Designing a minibinder against a DUF2007 domain-containing protein

The target is a DUF2007 domain-containing protein, possibly a single domain of it. Its site is a surface of strands and loops that mixes hydrophobic, polar and charged side chains.

Target sequence: MDELHDDHLLELCSGKAAWQVIPTGLESCDLDEVSARIEAAGWNCTMRNRLCHTFSGEADLTLFPSGKLLVKSKDVELARWVARRHLDEWLAQAE

The binder has 63 residues and meets the site mainly through two helices.

Starting sequence: SPLSFKDLEPEVQGILIEIARAVKGVEELERLFAQVLRNQSGDVSEESVKNIVRAAREIVRNQ

Computed backbone of the complex, before any changes:
Amino acid sequence: MDELHDDHLLELCSGKAAWQVIPTGLESCDLDEVSARIEAAGWNCTMRNRLCHTFSGEADLTLFPSGKLLVKSKDVELARWVARRHLDEWLAQAE
Amino acid sequence: SPLSFKDLEPEVQGILIEIARAVKGVEELERLFAQVLRNQSGDVSEESVKNIVRAAREIVRNQ
Repeated sequence: MDELHDDHLLELCSGKAAWQVIPTGLESCDLDEVSARIEAAGWNCTMRNRLCHTFSGEADLTLFPSGKLLVKSKDVELARWVARRHLDEWLAQAE
Repeated sequence: SPLSFKDLEPEVQGILIEIARAVKGVEELERLFAQVLRNQSGDVSEESVKNIVRAAREIVRNQ
């Protein structure tokens, strides 16, 4: 099973977890293409600019042009599942 | 009501630092920070945005 090779688990504050998913081997991604896949998965885009797109849903997400994704969730298993989908599906299909 | 950088949720701090690393122009930073802060933290004064931009730039310089 390919684990999230360079994903990082970042717990940013007590009682609220934020997870950082950092892809390797990727210099950049098309925010609009990746965001469309995130939206197709059931998330609502709440803000767009050239430096990040944010989303609301089962967890709050923030997508950066590097392909990095921040996942705000107190549910660690949900955060892991989102991270895996991002690396395996949303980013992988953006090429 | 004024916000300071340290009062922001850590994930919001992370978003702002990422932007501050990528953008050099202060006016653009203020616009981008305002957009993020309004989306993530609610109403935010122009003074708060400027203070938060200043704080984020200092952090980036010290890294």

All structures and outcomes here come from computation, not measurement. Each design mutates the incumbent, the best binder so far, which stays in place unless beaten. Residues belong to the binder unless marked as the target's.

1. How does glutamine 35 to serine change affinity? Prediction: It probably lowers it. On helix 2, Gln35 rests against target Met47 and hydrogen-bonds to target Asn49 and the backbone of target Arg48. Serine only grazes this patch, so the lost bonds and packing likely explain the drop.

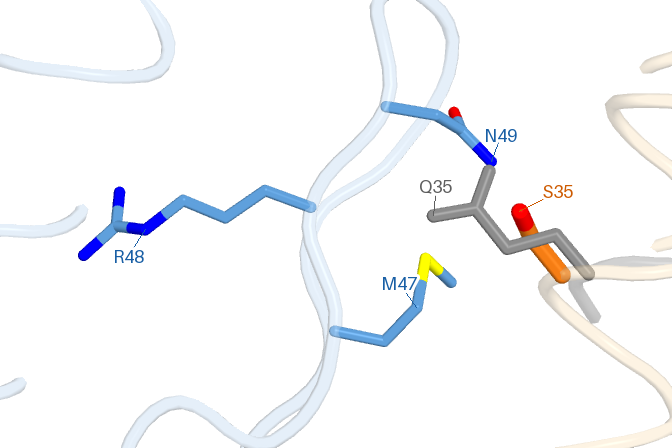
Glutamine 35 (gray) to serine (orange), with target Met47, Arg48 and Asn49 in blue. Only one of the repeated predictions is pictured each time, with dashes for its possible hydrogen bonds; the description keeps to bonds found in a majority of the models.

2. Which way do glutamate 11 to aspartate and asparagine 39 to tyrosine shift affinity? Prediction: Sharply downward. Glu11 on helix 1 forms a salt bridge with target Lys72, and Asn39 on helix 2 hydrogen-bonds to target Thr54 and the backbone of target Thr46. The variant cannot be placed reliably, leaving each mutation's share unclear.

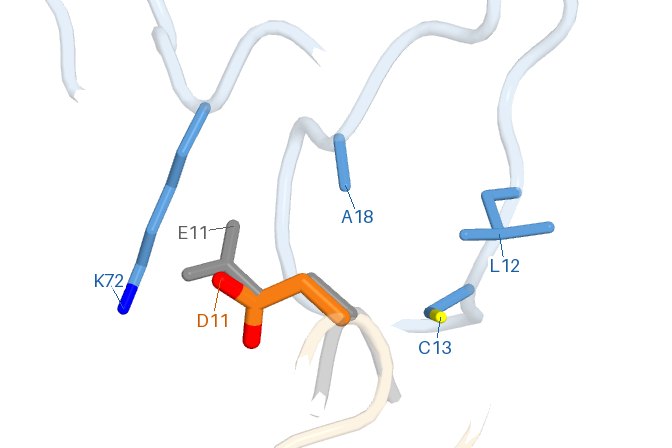
Glutamate 11 to aspartate, with target Ala18 and Lys72.

3. Is combining glutamate 11 to tryptophan, glutamine 35 to asparagine and asparagine 39 to methionine an improvement or a regression? Prediction: A regression. Trp11 trades a salt bridge for broad contact with target Asp60 to Thr62 and Leu70 to Lys72. Positions 35 and 39 lose their hydrogen bonds, and the combined losses may outweigh the new packing.

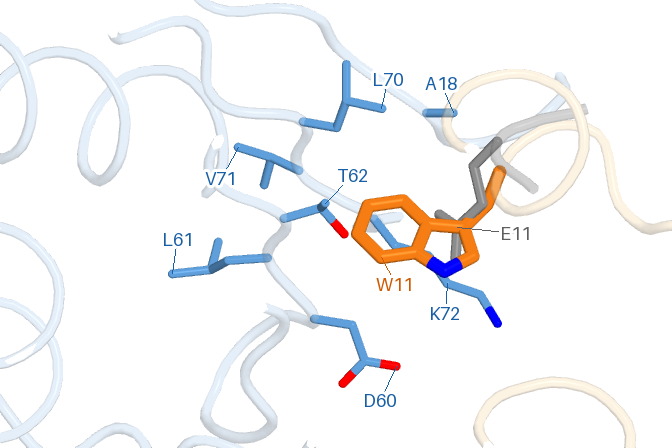
Glutamate 11 to tryptophan, with target Thr62, Leu70 and Lys72.

4. How do glutamate 9 to tyrosine, glutamate 11 to glutamine and glutamate 18 to isoleucine change affinity? Prediction: They probably lower it greatly. These glutamates, in and just before helix 1, pair with target Lys16, Lys72 and Lys68, respectively. The variant's placement is uncertain, but neutral replacements cannot supply those salt bridges.

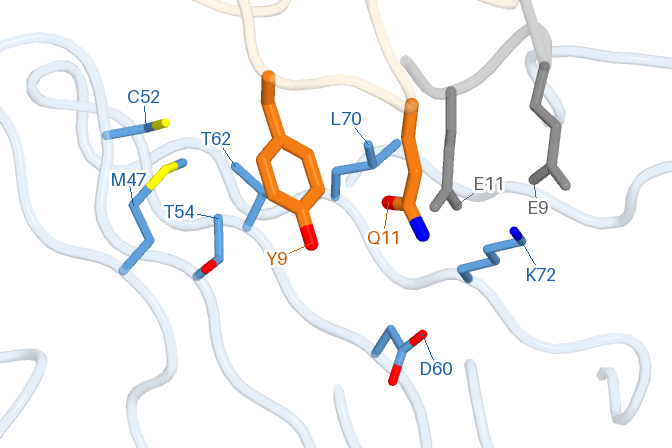
Glutamate 11 to glutamine and glutamate 9 to tyrosine, with target Thr62 and Lys72.

5. In which direction does valine 36 to methionine move affinity? Prediction: Steeply downward. Val36 on helix 2 sits against target Met47. A longer side chain may crowd that contact, although no dependable model of the complex confirms this.

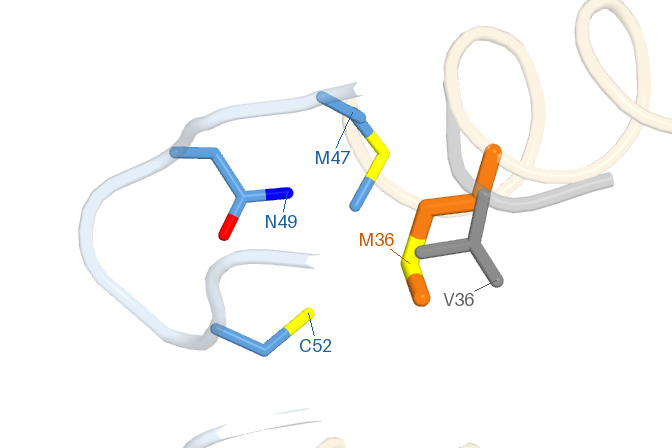
Valine 36 to methionine, overlaid on the incumbent's pose, with target Met47, Asn49 and Cys52.

6. Does pairing glutamate 28 to tryptophan with glutamine 40 to threonine improve or weaken binding? Prediction: It weakens it greatly. On helix 2, Glu28 forms a salt bridge with target Arg50, while Gln40 only brushes target Thr54. Replacing the charge with a bulky ring is a plausible cause, but the new contacts are unresolved.

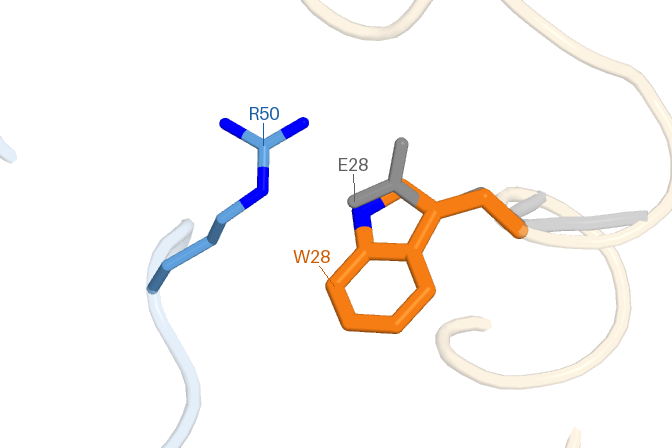
Glutamate 28 to tryptophan, overlaid on the incumbent's pose, with target Arg50.

7. What do glutamate 11 to aspartate, glycine 14 to isoleucine and alanine 22 to glycine do to affinity? Prediction: They probably raise it greatly, and all three carry forward. Asp11 keeps the bridge to target Lys72 and adds contact with target Leu70. Ile14 reaches target Leu12, where glycine had no lasting contact, while position 22 stays marginal. The added hydrophobic packing on helix 1 may help, though no mutation is tested alone.

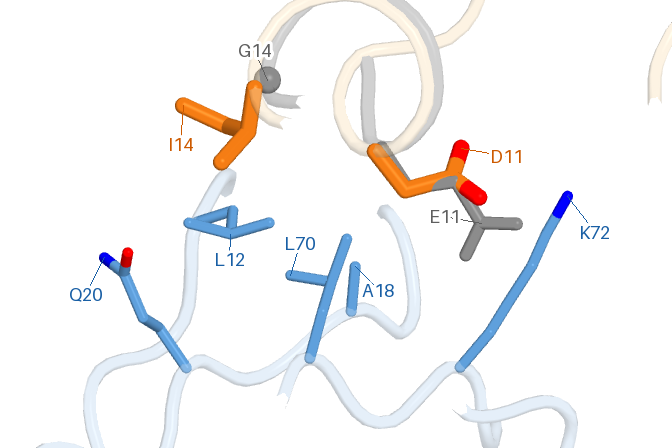
Glutamate 11 to aspartate and glycine 14 to isoleucine, with target Leu12, Leu70 and Lys72.

8. Which way does aspartate 11 to serine shift affinity? Prediction: Upward, making this the incumbent. Serine gives up the salt bridge and only skims target Ala18, Leu70 and Lys72. The contacts do not explain the gain, but a negative charge here appears dispensable.

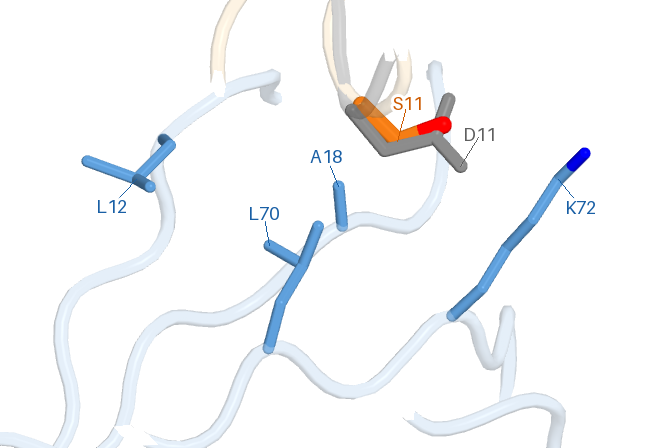
Aspartate 11 to serine, with target Ala18, Leu70 and Lys72.

9. Is the design with proline 10 to isoleucine, valine 36 to glycine and asparagine 39 to tyrosine an improvement or a regression? Prediction: A large regression. Pro10 on helix 1 lies against target Cys13 and Lys16, while Val36 and Asn39 both meet target Met47. No reliable complex emerges, perhaps because both helices are disturbed at once.

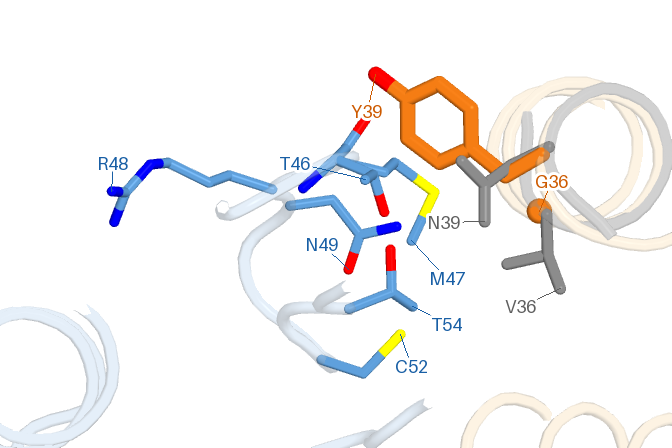
Asparagine 39 to tyrosine and valine 36 to glycine, overlaid on the incumbent's pose, with target Met47 and Thr54.

10. How do glutamate 9 to tryptophan and proline 10 to leucine change affinity? Prediction: They probably lower it greatly. In the incumbent, loop residue Glu9 pairs with target Lys72, and Pro10 contacts target Cys13 and Lys16. Losing the charge or proline's rigidity could matter, but the variant's position is uncertain.

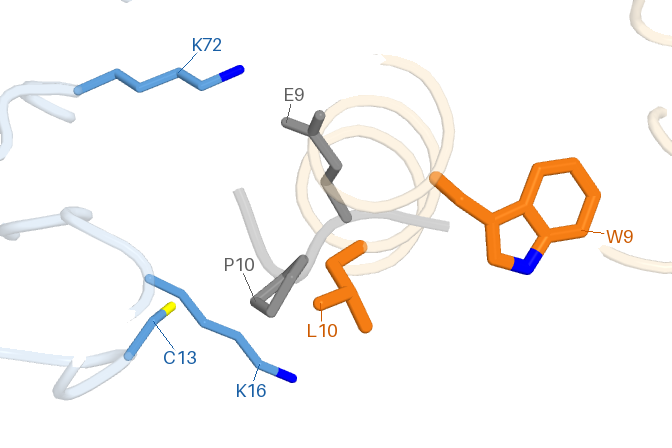
Proline 10 to leucine and glutamate 9 to tryptophan, overlaid on the incumbent's pose, with target Cys13, Lys16 and Lys72.

11. In which direction does asparagine 39 to tyrosine alone move affinity? Prediction: Sharply downward. Tyrosine still touches target Met47 and hydrogen-bonds to target Thr46, but loses asparagine's bond to target Thr54. This spot seems to suit a compact polar group, which may also bear on designs 2 and 9.

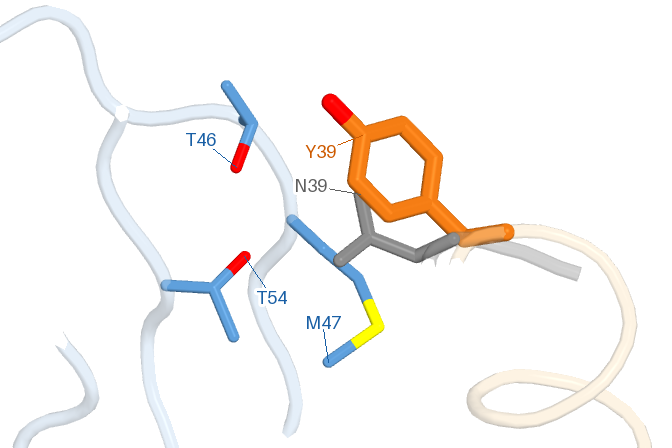
Asparagine 39 to tyrosine, with target Thr46, Met47 and Thr54.

12. Do isoleucine 19 to methionine, glutamate 28 to leucine and glutamine 35 to alanine improve or weaken binding? Prediction: They weaken it greatly. Ile19 on helix 1 leans on target Leu51. The new arrangement is unresolved, but leucine cannot form Glu28's bridge to target Arg50, nor alanine Gln35's hydrogen bonds to target Arg48 and Asn49.

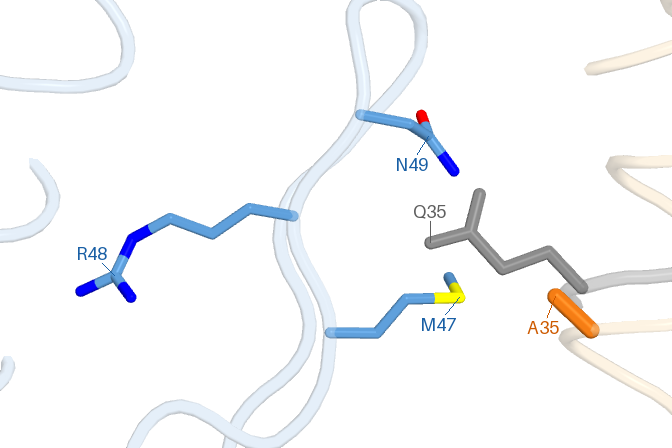
Glutamine 35 to alanine, with target Met47, Arg48 and Asn49.

13. What do valine 23 to glutamine and glutamate 28 to glutamine do to affinity? Prediction: They probably lower it. Val23, in the loop between the helices, nestles against target Leu51, which Gln23 scarcely meets. Gln28 loses the bridge to target Arg50 and finds no steady partner. Either change could loosen the hold on this target loop.

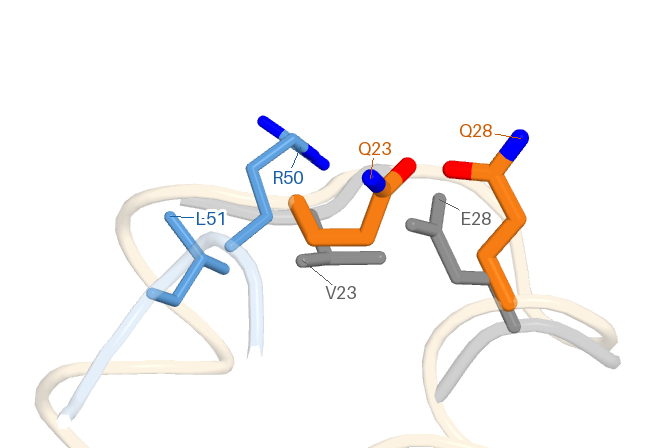
Valine 23 to glutamine and glutamate 28 to glutamine, with target Arg50 and Leu51.

14. Which way do isoleucine 15 to alanine, glutamate 28 to lysine and glutamine 40 to lysine shift affinity? Prediction: Steeply downward. Ile15 on helix 1 covers target Thr62, Phe64 and Leu70, whereas Gln40 is peripheral. Alanine may leave a gap and Lys28 may repel target Arg50, though no trustworthy structure shows either effect.

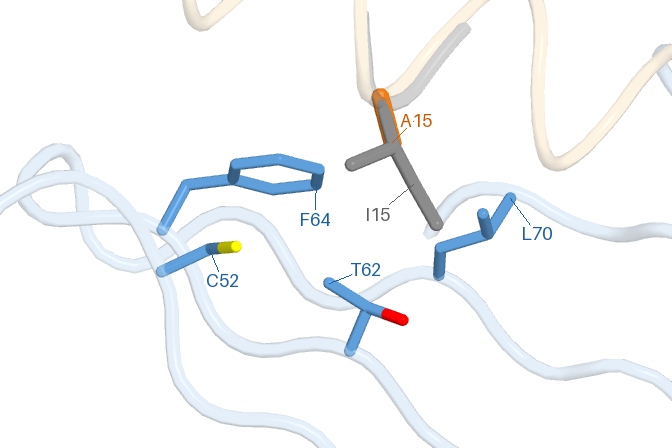
Isoleucine 15 to alanine, overlaid on the incumbent's pose, with target Thr62, Phe64 and Leu70.

15. Is serine 11 to tyrosine with glycine 22 to alanine an improvement or a regression? Prediction: An improvement, and both carry forward. Where serine made little contact, Tyr11 lies across target Ala18, Asp60, Leu70, Val71 and Lys72. It also hydrogen-bonds to the backbone of target Leu61 and Thr62, and to that threonine's side chain. A ring tipped with a hydroxyl plausibly suits these strands. The restored Ala22 only grazes target Leu51 but may steady helix 1, so the credit cannot be divided.

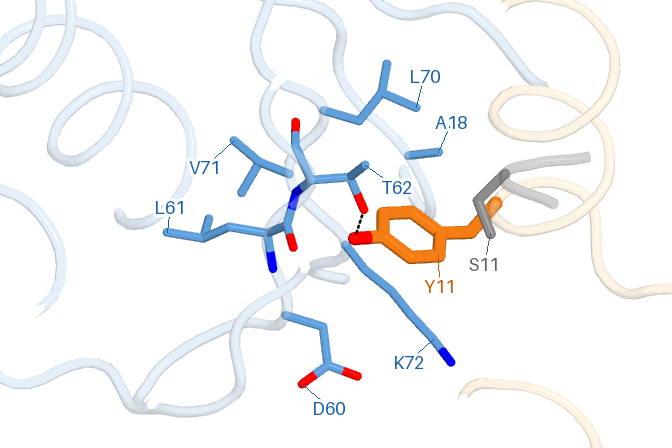
Serine 11 to tyrosine, with target Leu61, Thr62, Leu70 and Lys72.

16. How do isoleucine 19 to valine, glutamate 28 to aspartate and leucine 32 to isoleucine change affinity? Prediction: They probably leave it about unchanged, and the incumbent stays. Like their predecessors, Val19 meets target Leu51, Asp28 pairs with target Arg50, and Ile32 on helix 2 contacts target Asn49 and Leu51. Preserving the chemistry seems sufficient, even though Tyr11 loses touch with target Asp60 and Val71.

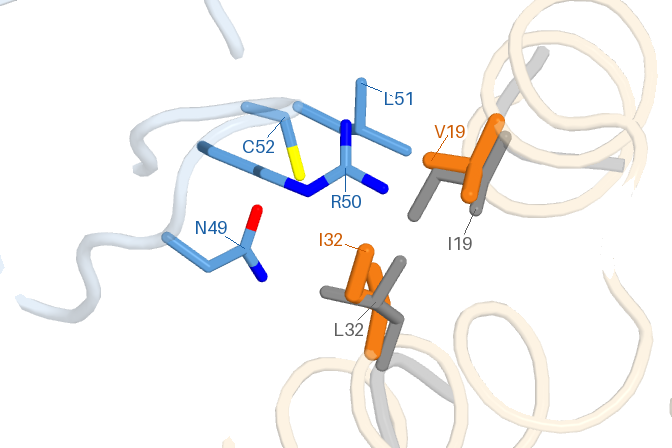
Leucine 32 to isoleucine and isoleucine 19 to valine, with target Asn49 and Leu51.

17. In which direction does alanine 22 to arginine move affinity? Prediction: Neither, so alanine stays. Arginine makes fuller contact with target Leu51 without evident benefit, suggesting that this end of helix 1 has room but little to gain.

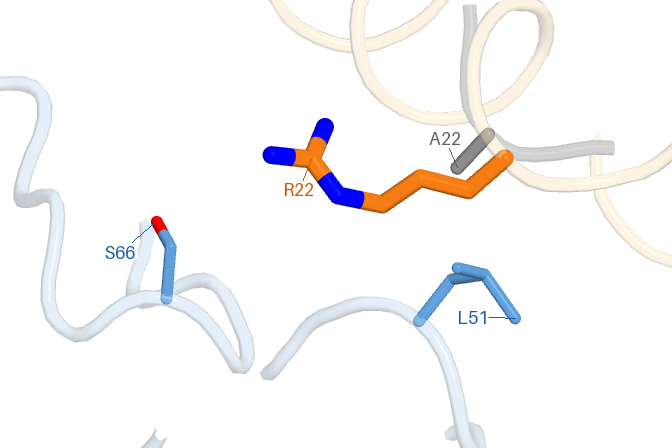
Alanine 22 to arginine, with target Leu51 and Ser66.

18. Do tyrosine 11 to aspartate, leucine 32 to isoleucine and asparagine 39 to aspartate improve or weaken binding? Prediction: They weaken it. Asp11 bridges to target Lys72 but forfeits tyrosine's hydrogen bonds and most of its packing, a plausible main cost. Ile32 loses contact with target Asn49, and Ile14 with target Leu70, while Asp39 keeps bonds to target Thr46 and Thr54.

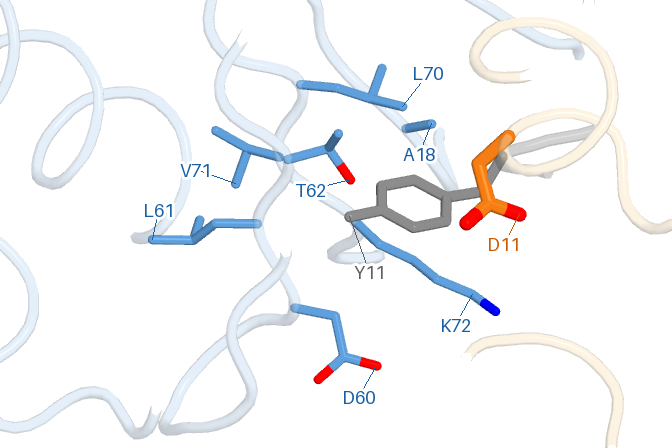
Tyrosine 11 to aspartate, with target Thr62, Leu70 and Lys72.

19. How does glutamine 35 to serine change the present incumbent's affinity? Prediction: It probably leaves it about unchanged, so glutamine stays. Serine loses the packing against target Met47 but keeps a hydrogen bond to target Asn49. Here Gln35 already lacks its bond to target Arg48, so there may be less to lose than in design 1.

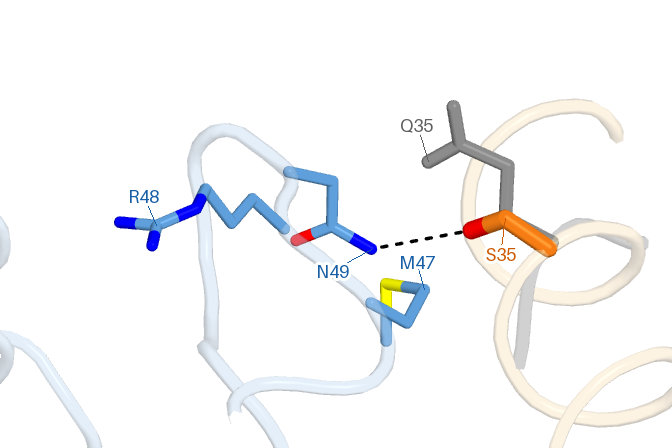
Glutamine 35 to serine, with target Met47, Arg48 and Asn49.

Design 15 ranks best overall, with a confidently modelled interface and predicted binding far better than the start's. Its net mutations are glutamate 11 to tyrosine and glycine 14 to isoleucine.

Final sequence: SPLSFKDLEPYVQIILIEIARAVKGVEELERLFAQVLRNQSGDVSEESVKNIVRAAREIVRNQ

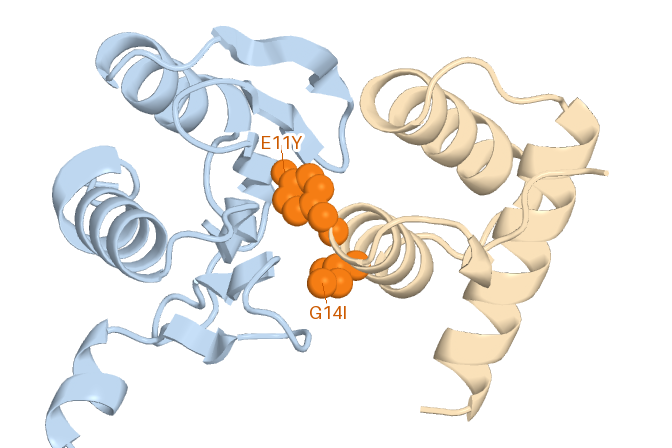
The final complex, with the target pale blue, the binder pale orange and side chains that differ from the start as orange spheres.

What does this target want from a binder? On helix 1, the predictions favor tyrosine at 11, packing and hydrogen-bonding around target Thr62, alongside isoleucines at 14 and 15 against target Leu12, Leu70 and Phe64. They favor branched hydrophobic residues at 19, 23 and 32 around target Leu51, and acidic residues at 9, 18 and 28 facing target Lys72, Lys68 and Arg50. These preferences rest mostly on combined mutations.

Single mutations support a compact valine at 36 against target Met47 and asparagine at 39 bonded to target Thr54. Position 35 seems to need a polar group that reaches target Asn49, while 22 is permissive. The predictions disfavor methionine at 36 and tyrosine at 39, as well as designs that shrink Ile15 to alanine, replace Pro10 or remove the negative charge at 9 or 28.